Q: What is the target?

A: It is a ferrous iron transporter FeoA-like domain-containing protein from Verrucomicrobiota, possibly just one domain of it.

Q: Here is its sequence: MPAARQPLSALPVGTKGTVAEIQIPPESRSRLLEMGLLVGTAVELIRFAPLGDPVEIKVRGYHLTLRKHEADLILVQPST

The binder is a nanobody, numbered sequentially rather than by an antibody scheme, starting as: QVQLVESGGALVQPGGSLRLSCAASGFTVSPLTMRWYRQAPGKEREWVAGISSRDGLTSYEDSVKGRFTISRDDARNTVYLQMNSLKPEDTAVYYCAAEEYSKDNPSVRYLYWGQGTQVTVSS

Folding the sequences together gives this model.
């Protein structure tokens, strides 16, 4: 049974998943769109910096960093 | 000593409302991401709602959007979950959780859990 949908920042390090919903306010999403991080995008949680911010993820073979508050508002469906 | 204590769980009729409280001691909640989870009988614990550490922005699981509201009261060092329009499917033990990250190992993330409070929605 696949794991339930949860925030990207709530995943264990090393977990892969698919972006299911972006709950970031629309006016604050422009950076994510420029990076190609959309609903349906495959992601992997790579690591947290000290104190949890920023958060490093892998998308399409390259690494991106997100602010913790962004990762808190991106819901993912973890992979099996 | 870190402790989270949930309270406010009760038996209510469908359509009713409850407010859950999560009182923290041994740490301050405002700089942390705080989350509510629930576990129904025979099911895995699932995420319900979160309040982000930096902006105070909130997020919700789809089935509770528009019905549940997470908030916090920094003066009381307490996080709340206001639950409206309750349904039998909301029956579960509700847990409060706090995140903490190791300063010495940035790949390690900790969650602290309360002991839970029972919510039962039944006619």
């Amino acid at each position: 049974m696949p794991a339930a949908r949860q925030p990207l920042s709530a995943l264990p390090v090393g977990t892969k998943g698919t972006v299911a919903e972006i709950q970031i306010p629309p006016e604050s999403r422009s950076r994510l769109l420029e990076m190609g991080l959309l609903v349906g995008t495959a992601v992997e949680l790579i690591r947290f910096a000290p104190l949890g911010d920023p958060v490093e993820i892998k998308v399409r073979g390259y690494h991106l960093t997100l602010r913790k508050h962004e990762a808190d508002l991106i819901l993912v469906q973890p992979s099996t | 000593q870190v402790q989270l204590v949930e309270s406010g769980g009760a038996l209510v009729q469908p359509g009713g409302s409850l407010r859950l409280s999560c009182a923290a001691s041994g740490f301050t909640v405002s700089p942390l991401t705080m989350r509510w989870y629930r576990q129904a009988p025979g099911k895995e614990r699932e995420w319900v709602a979160g309040i982000s550490s930096r902006d105070g922005l909130t997020s919700y699981e789809d089935s509770v959007k528009g019905r549940f509201t997470i908030s916090r009261d920094d003066a009381r060092n307490t996080v709340y979950l206001q639950m409206n329009s309750l349904k039998p499917e909301d029956t579960a033990v509700y847990y409060c959780a706090a995140e903490e990250y190791s300063k010495d190992n940035p790949s390690v993330r900790y969650l602290y859990w309360g002991q839970g409070t029972q919510v039962t929605v039944s006619s």

Where is the site?

A: On the target, it spans helical Ser9, Lys68, His69 and Asp72, strand residues Phe48 and Leu75, and loop residues including Pro50 and Leu51. Every structure and binding outcome here is computed, not measured.

Q: What does p.Ser107Gly do in CDR3?

A: Binder Ser107 only grazes target Val13 and Phe48. The swap is predicted to boost binding, so this design becomes the incumbent, the best so far and the base for further swaps. Gly107 brushes target Phe48, Ala49 and Pro50, while binder Pro106 leaves target Ala49. Glycine may let the loop bend more comfortably.

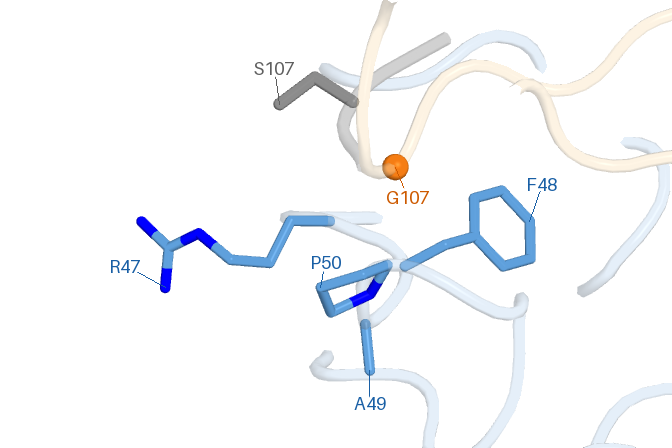
The p.Ser107Gly swap near target Arg47 through Pro50, with the old side chain gray, the new orange and target residues blue. Here and below, any dashes link polar atoms that lie close in one sampled model; a bond that most other predictions lack is treated as absent in the text.

Q: And p.Asp55Glu in CDR2?

A: Binder Asp55 rests against target His69. Predicted binding is improved, and the swap is kept. Glu55 has no persistent target contact, but binder Gly107 gains a backbone hydrogen bond with target Pro50, so the benefit may be indirect.

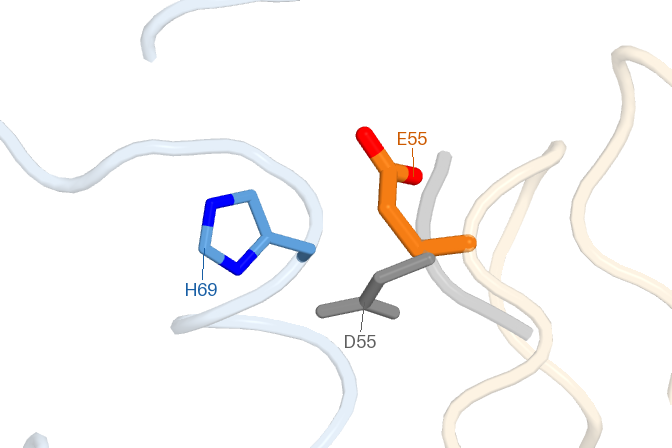
The p.Asp55Glu swap beside target His69.

Q: What about p.Ser59Arg, also in CDR2?

A: Binder Ser59 skims target Gln23, Asp72 and Leu73. Arginine is predicted to destabilize the complex greatly, so the incumbent stays. No reliable bound arrangement emerges; the long side chain may simply lack room.

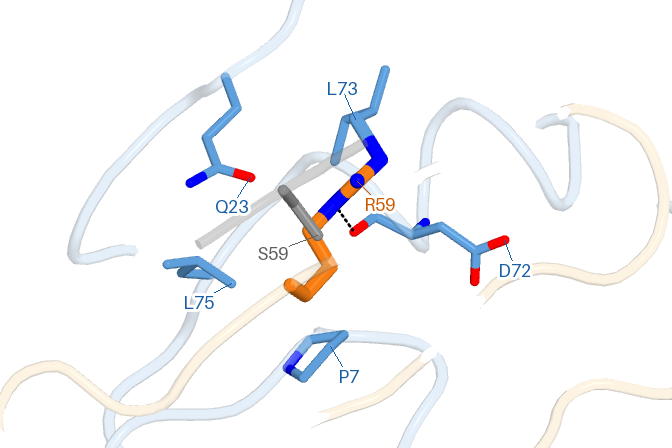
The p.Ser59Arg swap with target Gln23, Asp72 and Leu73.

Q: How does p.Glu99His fare in CDR3?

A: Binder Glu99 forms a salt bridge with target Lys68, close to the like-charged Asp72. Predicted binding is sharply reduced, and the nanobody cannot be placed with confidence. Mostly neutral histidine probably cannot replace that charge pairing.

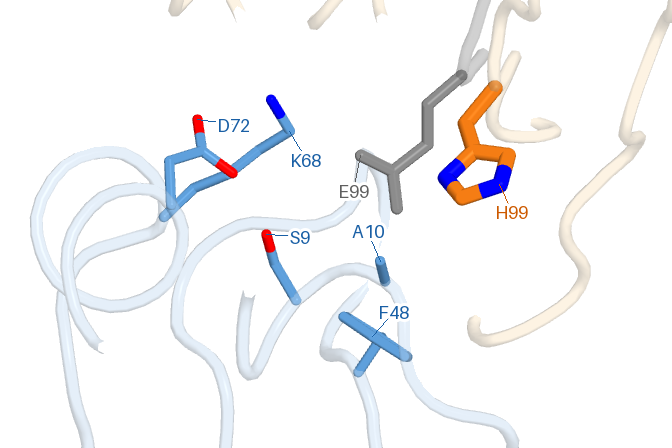
The p.Glu99His swap near target Lys68 and Asp72.

Q: What happens with p.Arg109Pro in the same loop?

A: Binder Arg109 hydrogen-bonds to the backbone of target Ser9 and Leu11 and lies against Phe48. The swap is predicted to diminish binding severely. Proline still meets Phe48, but those hydrogen bonds vanish, as does binder Gly107's bond to target Pro50. Nonpolar contact alone seems insufficient here.

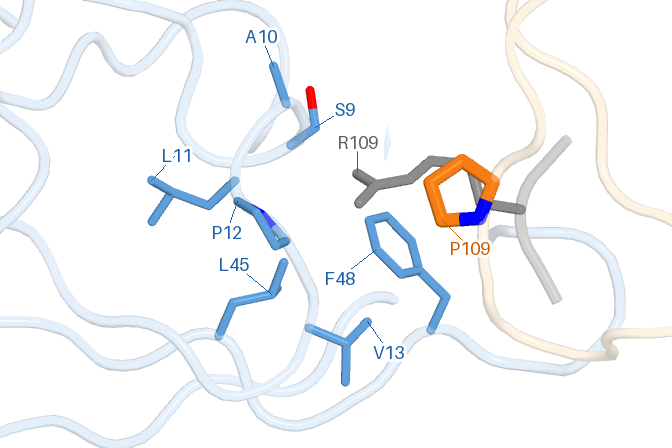
The p.Arg109Pro swap with target Ser9, Leu11 and Phe48.

Q: And the combination p.Arg35Val/p.Tyr101Gln/p.Arg109Tyr?

A: Binder Arg35, in CDR1, makes a salt bridge with target Asp72, hydrogen-bonds to Ser9 and touches Ala10. Binder Tyr101, in CDR3, nestles against target Phe48, Leu51, Gly52 and Lys68, while Arg109 holds the target backbone. Predicted binding is greatly reduced, with no trustworthy placement. Removing so many interactions is the likely cause, but this design cannot apportion the blame.

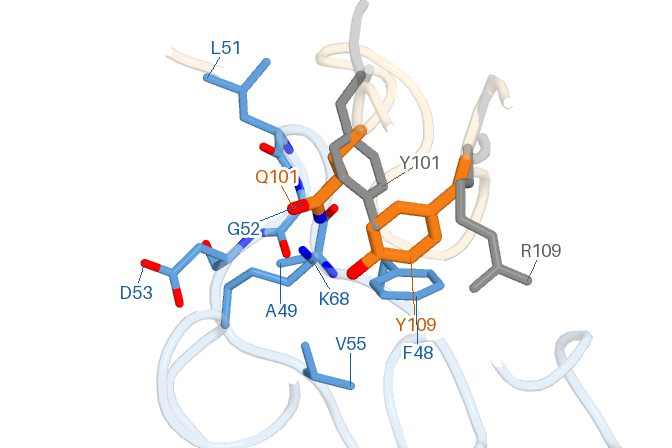
The p.Tyr101Gln/p.Arg109Tyr swaps overlaid on the earlier design's pose, near target Phe48, Leu51 and Lys68.

Q: What does p.Pro106Arg do?

A: Binder Pro106, in CDR3, leans on target Pro50. Predicted binding is essentially unchanged, so the incumbent stays. Arginine only brushes target Phe48. A backbone hydrogen bond appears between binder Ser102 and target Leu51 as Gly107 loses its bond to target Pro50, perhaps an even trade.

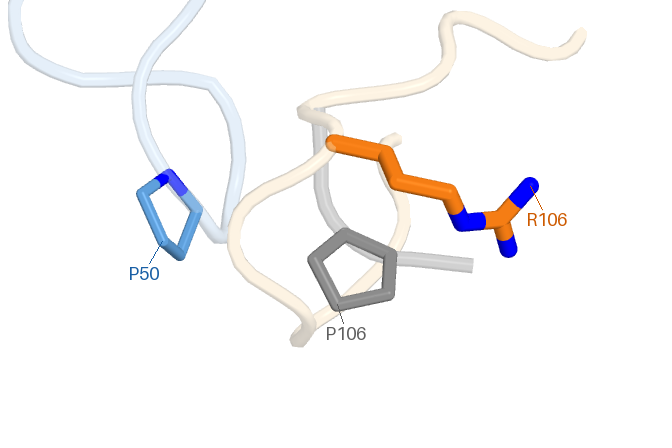
The p.Pro106Arg swap beside target Pro50.

Q: How about p.Ser102Gly nearby?

A: Binder Ser102 has only glancing contact with target Pro50. Glycine is predicted to stabilize the complex and joins the incumbent. Its backbone hydrogen-bonds with that of target Leu51. Binder Asn105 takes over target Pro50 from Pro106 and Gly107, binder Pro106 moves to target Arg47, and binder Arg35 reaches target Pro7. Added flexibility plausibly lets CDR3 settle into a better fit.

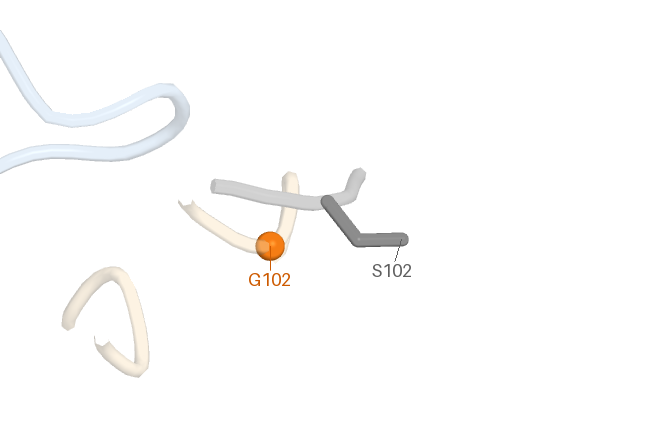
The p.Ser102Gly swap, with no target residue close enough to be drawn.

Q: What comes of p.Arg54Glu in CDR2?

A: Binder Arg54 has no lasting target contact in the incumbent. The charge reversal leaves predicted binding about the same and is not kept. Glu54 touches target His69, apparently to little effect.

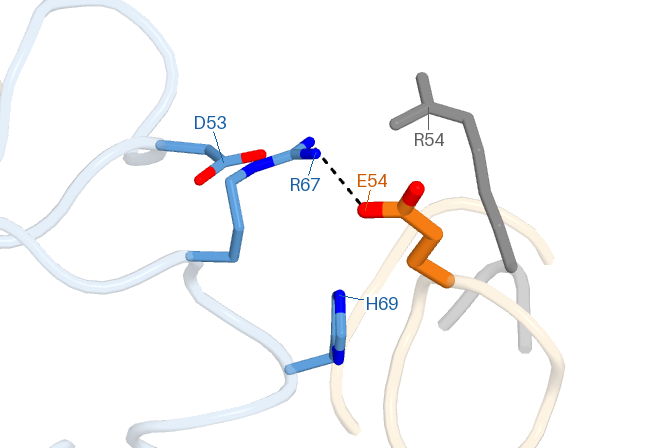
The p.Arg54Glu swap near target Asp53, Arg67 and His69.

Q: And p.Arg35Ile?

A: Binder Arg35 pairs with target Asp72, hydrogen-bonds to Ser9 and contacts Pro7 and Ala10, despite the positive Lys68 nearby. Isoleucine is predicted to diminish binding drastically, leaving the bound geometry uncertain. A short hydrocarbon side chain offers neither charge nor hydrogen bonding, which probably explains the loss.

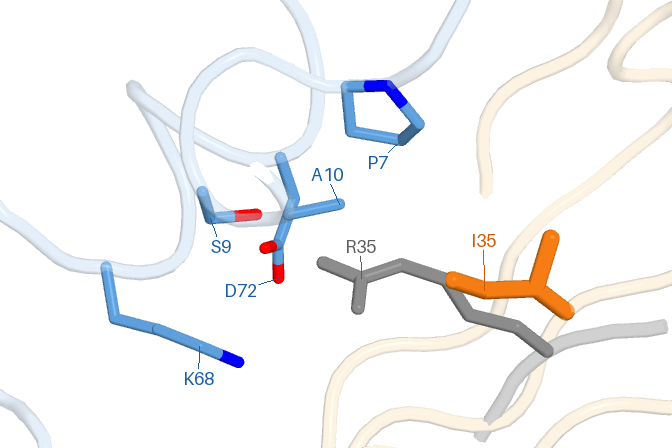
The p.Arg35Ile swap with target Pro7, Ser9 and Asp72.

Q: What does p.Arg109Glu do?

A: Binder Arg109 still engages the backbone of target Ser9 and Leu11, alongside Phe48. Predicted binding is heavily reduced, and no dependable complex emerges. Arginine likely donates hydrogen bonds to backbone carbonyls, which a carboxylate cannot do.

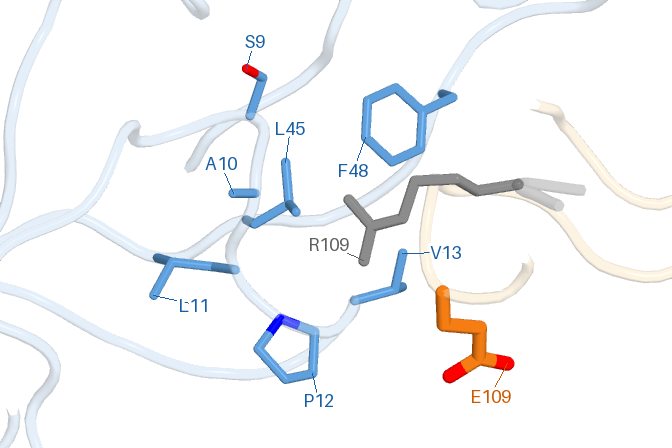
The p.Arg109Glu swap overlaid on the earlier design's pose, near target Ser9, Leu11 and Phe48.

Q: How does p.Ser59Gly fare?

A: Binder Ser59 lightly touches target Gln23, Asp72 and Leu73. Predicted binding is roughly unchanged, so serine stays. Glycine grazes Gln23 and Leu73, while CDR3 gives up some contact with target Leu51 and rearranges around Pro50. The serine hydroxyl appears dispensable.

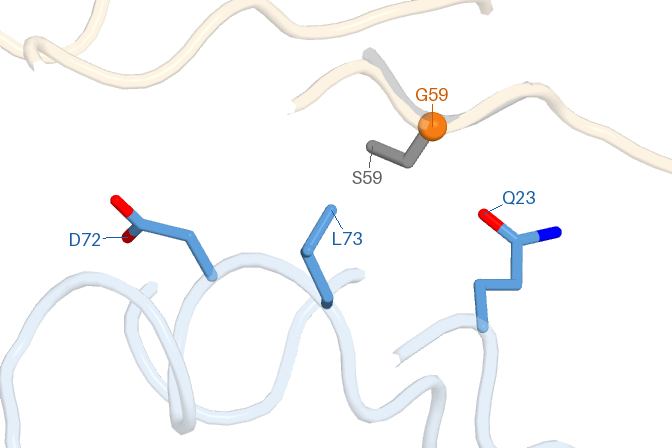
The p.Ser59Gly swap with target Gln23, Asp72 and Leu73.

Q: What about p.Ser52Asp in CDR2?

A: Binder Ser52 hydrogen-bonds to target Asp72. The swap is predicted to destabilize the complex and is dropped. Aspartate sits against target His69 and Asp72 without that bond, and the neighboring negative charges probably repel.

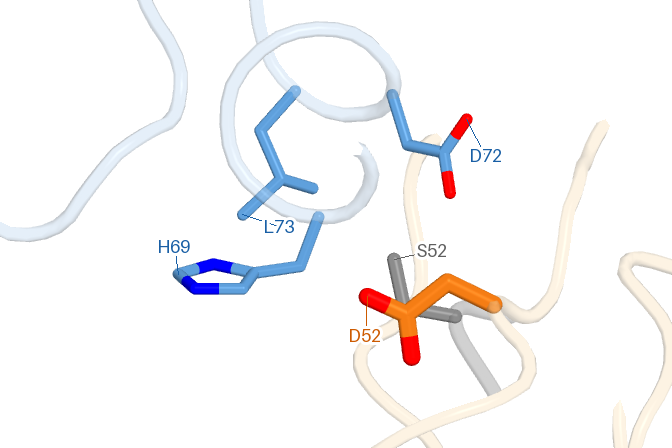
The p.Ser52Asp swap near target His69, Asp72 and Leu73.

Q: And p.Ser59Leu?

A: Binder Ser59 again just skims target Gln23, Asp72 and Leu73. With leucine, predicted binding is reduced. It presses against target Pro7, Gln23, Leu73 and Leu75, but binder Arg35 loses target Pro7 and binder Lys103 loses target Leu51. Bulk here may disturb the wider fit, consistent with the arginine and glycine results.

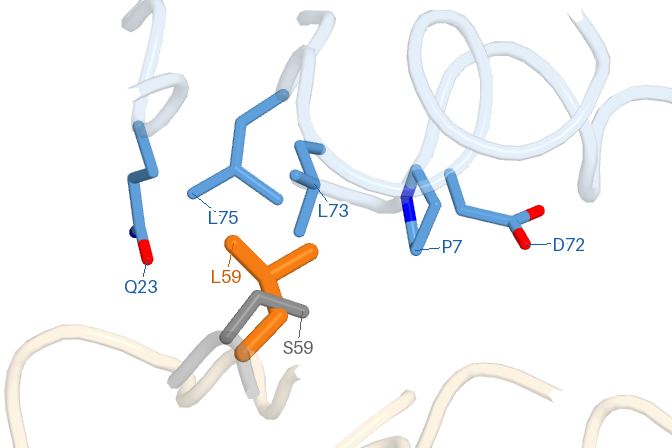
The p.Ser59Leu swap with target Pro7, Gln23, Leu73 and Leu75.

Q: What happens with p.Arg109Thr?

A: Binder Arg109 reaches the backbone of target Ser9 and Leu11 while touching Phe48. Threonine is predicted to destabilize the complex severely. It keeps only Phe48, the nanobody shifts, binder Gly102 and Lys103 release target Leu51, and binder Arg35 leaves target Pro7. Though polar, threonine is probably too short to make arginine's hydrogen bonds.

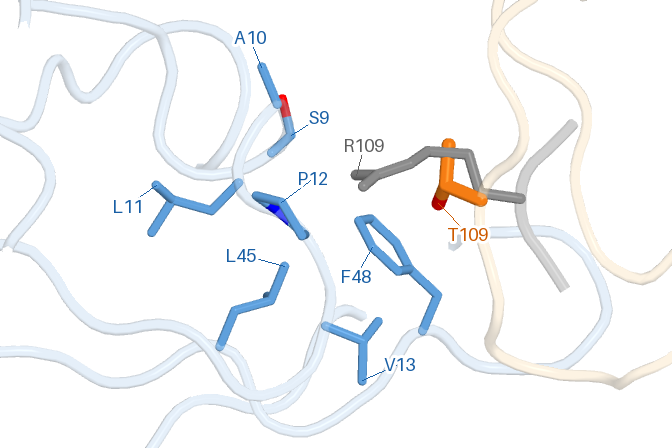
The p.Arg109Thr swap with target Ser9, Leu11 and Phe48.

Q: How about p.Arg109Ile?

A: Binder Arg109 has those same target partners, Ser9, Leu11 and Phe48. Predicted binding is greatly reduced, with no credible placement, so the incumbent stands. Isoleucine's side chain cannot hydrogen-bond, again suggesting that the links to the target backbone matter.

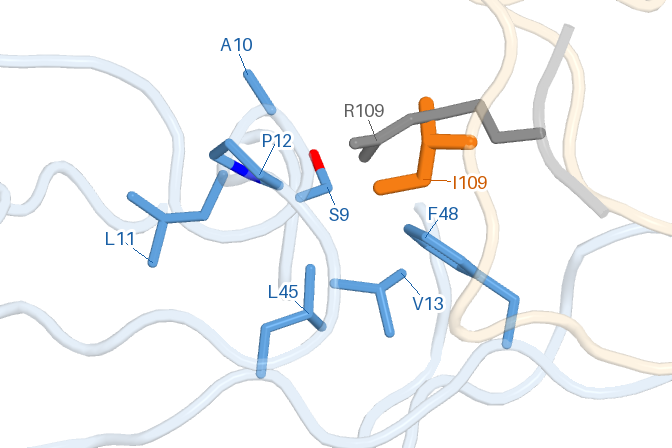
The p.Arg109Ile swap overlaid on the earlier design's pose, near target Ser9, Leu11 and Phe48.

Q: What does p.Leu32Pro/p.Ser52Thr/p.Leu111Asn do?

A: Binder Leu32 in CDR1 and Leu111 in CDR3 lack consistent target contacts, while Ser52 hydrogen-bonds to target Asp72. Together the swaps are predicted to boost binding, and this design becomes the incumbent. Thr52 fits against target His69, Asp72 and Leu73 without the hydrogen bond; binder Pro32 and Asn111 remain unengaged. Threonine's methyl group may improve packing, or the other swaps may reshape their loops, but none can be credited alone.

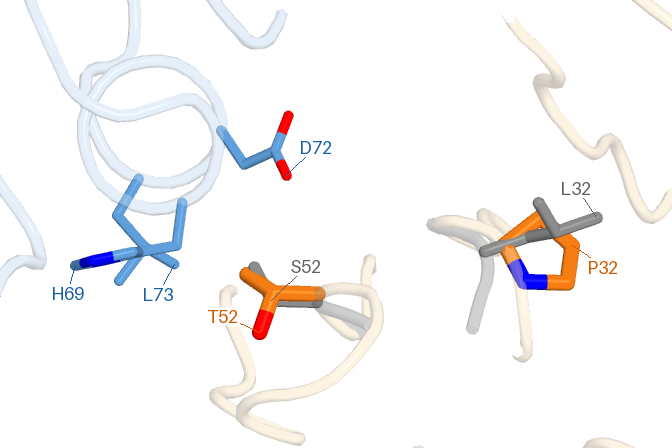
The p.Leu32Pro/p.Ser52Thr swaps, with target His69, Asp72 and Leu73.

Q: Which design is best overall?

A: The one carrying p.Leu32Pro/p.Ser52Thr/p.Asp55Glu/p.Ser102Gly/p.Ser107Gly/p.Leu111Asn. Its predicted binding is greatly improved over the start, and its interface is modelled with confidence. Here binder Glu55 touches target His69, and binder Gly107 makes its backbone hydrogen bond with target Phe48.

Its sequence is: QVQLVESGGALVQPGGSLRLSCAASGFTVSPPTMRWYRQAPGKEREWVAGITSREGLTSYEDSVKGRFTISRDDARNTVYLQMNSLKPEDTAVYYCAAEEYGKDNPGVRYNYWGQGTQVTVSS

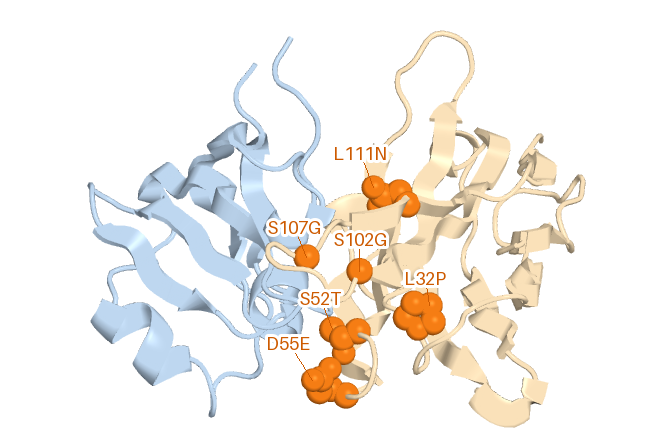
The whole final complex, target pale blue and binder pale orange, with side chains that differ from the start as orange spheres.

Q: So what does this target want from a binder?

A: The predictions favor long, charged side chains at the binder's core positions: Arg35 for target Asp72 and Ser9, Glu99 for target Lys68, and Arg109 for the target backbone at Ser9 and Leu11. They also favor glycine at binder positions 102 and 107, where CDR3 pairs backbone to backbone with target Leu51 and Phe48, a small residue at 59, and neutral serine or threonine at 52.

The binder's aromatic Trp47 and Tyr101, hydrogen-bonding Thr33, and salt-bridging Asp62 and Lys65 support the modelled interface, though none is varied alone. Binder positions 54 and 106 tolerate the swaps tried.

The predictions argue against replacing binder Arg35, Glu99 or Arg109, placing a negative charge at 52 beside target Asp72, or adding bulk at 59, even when it makes new contacts.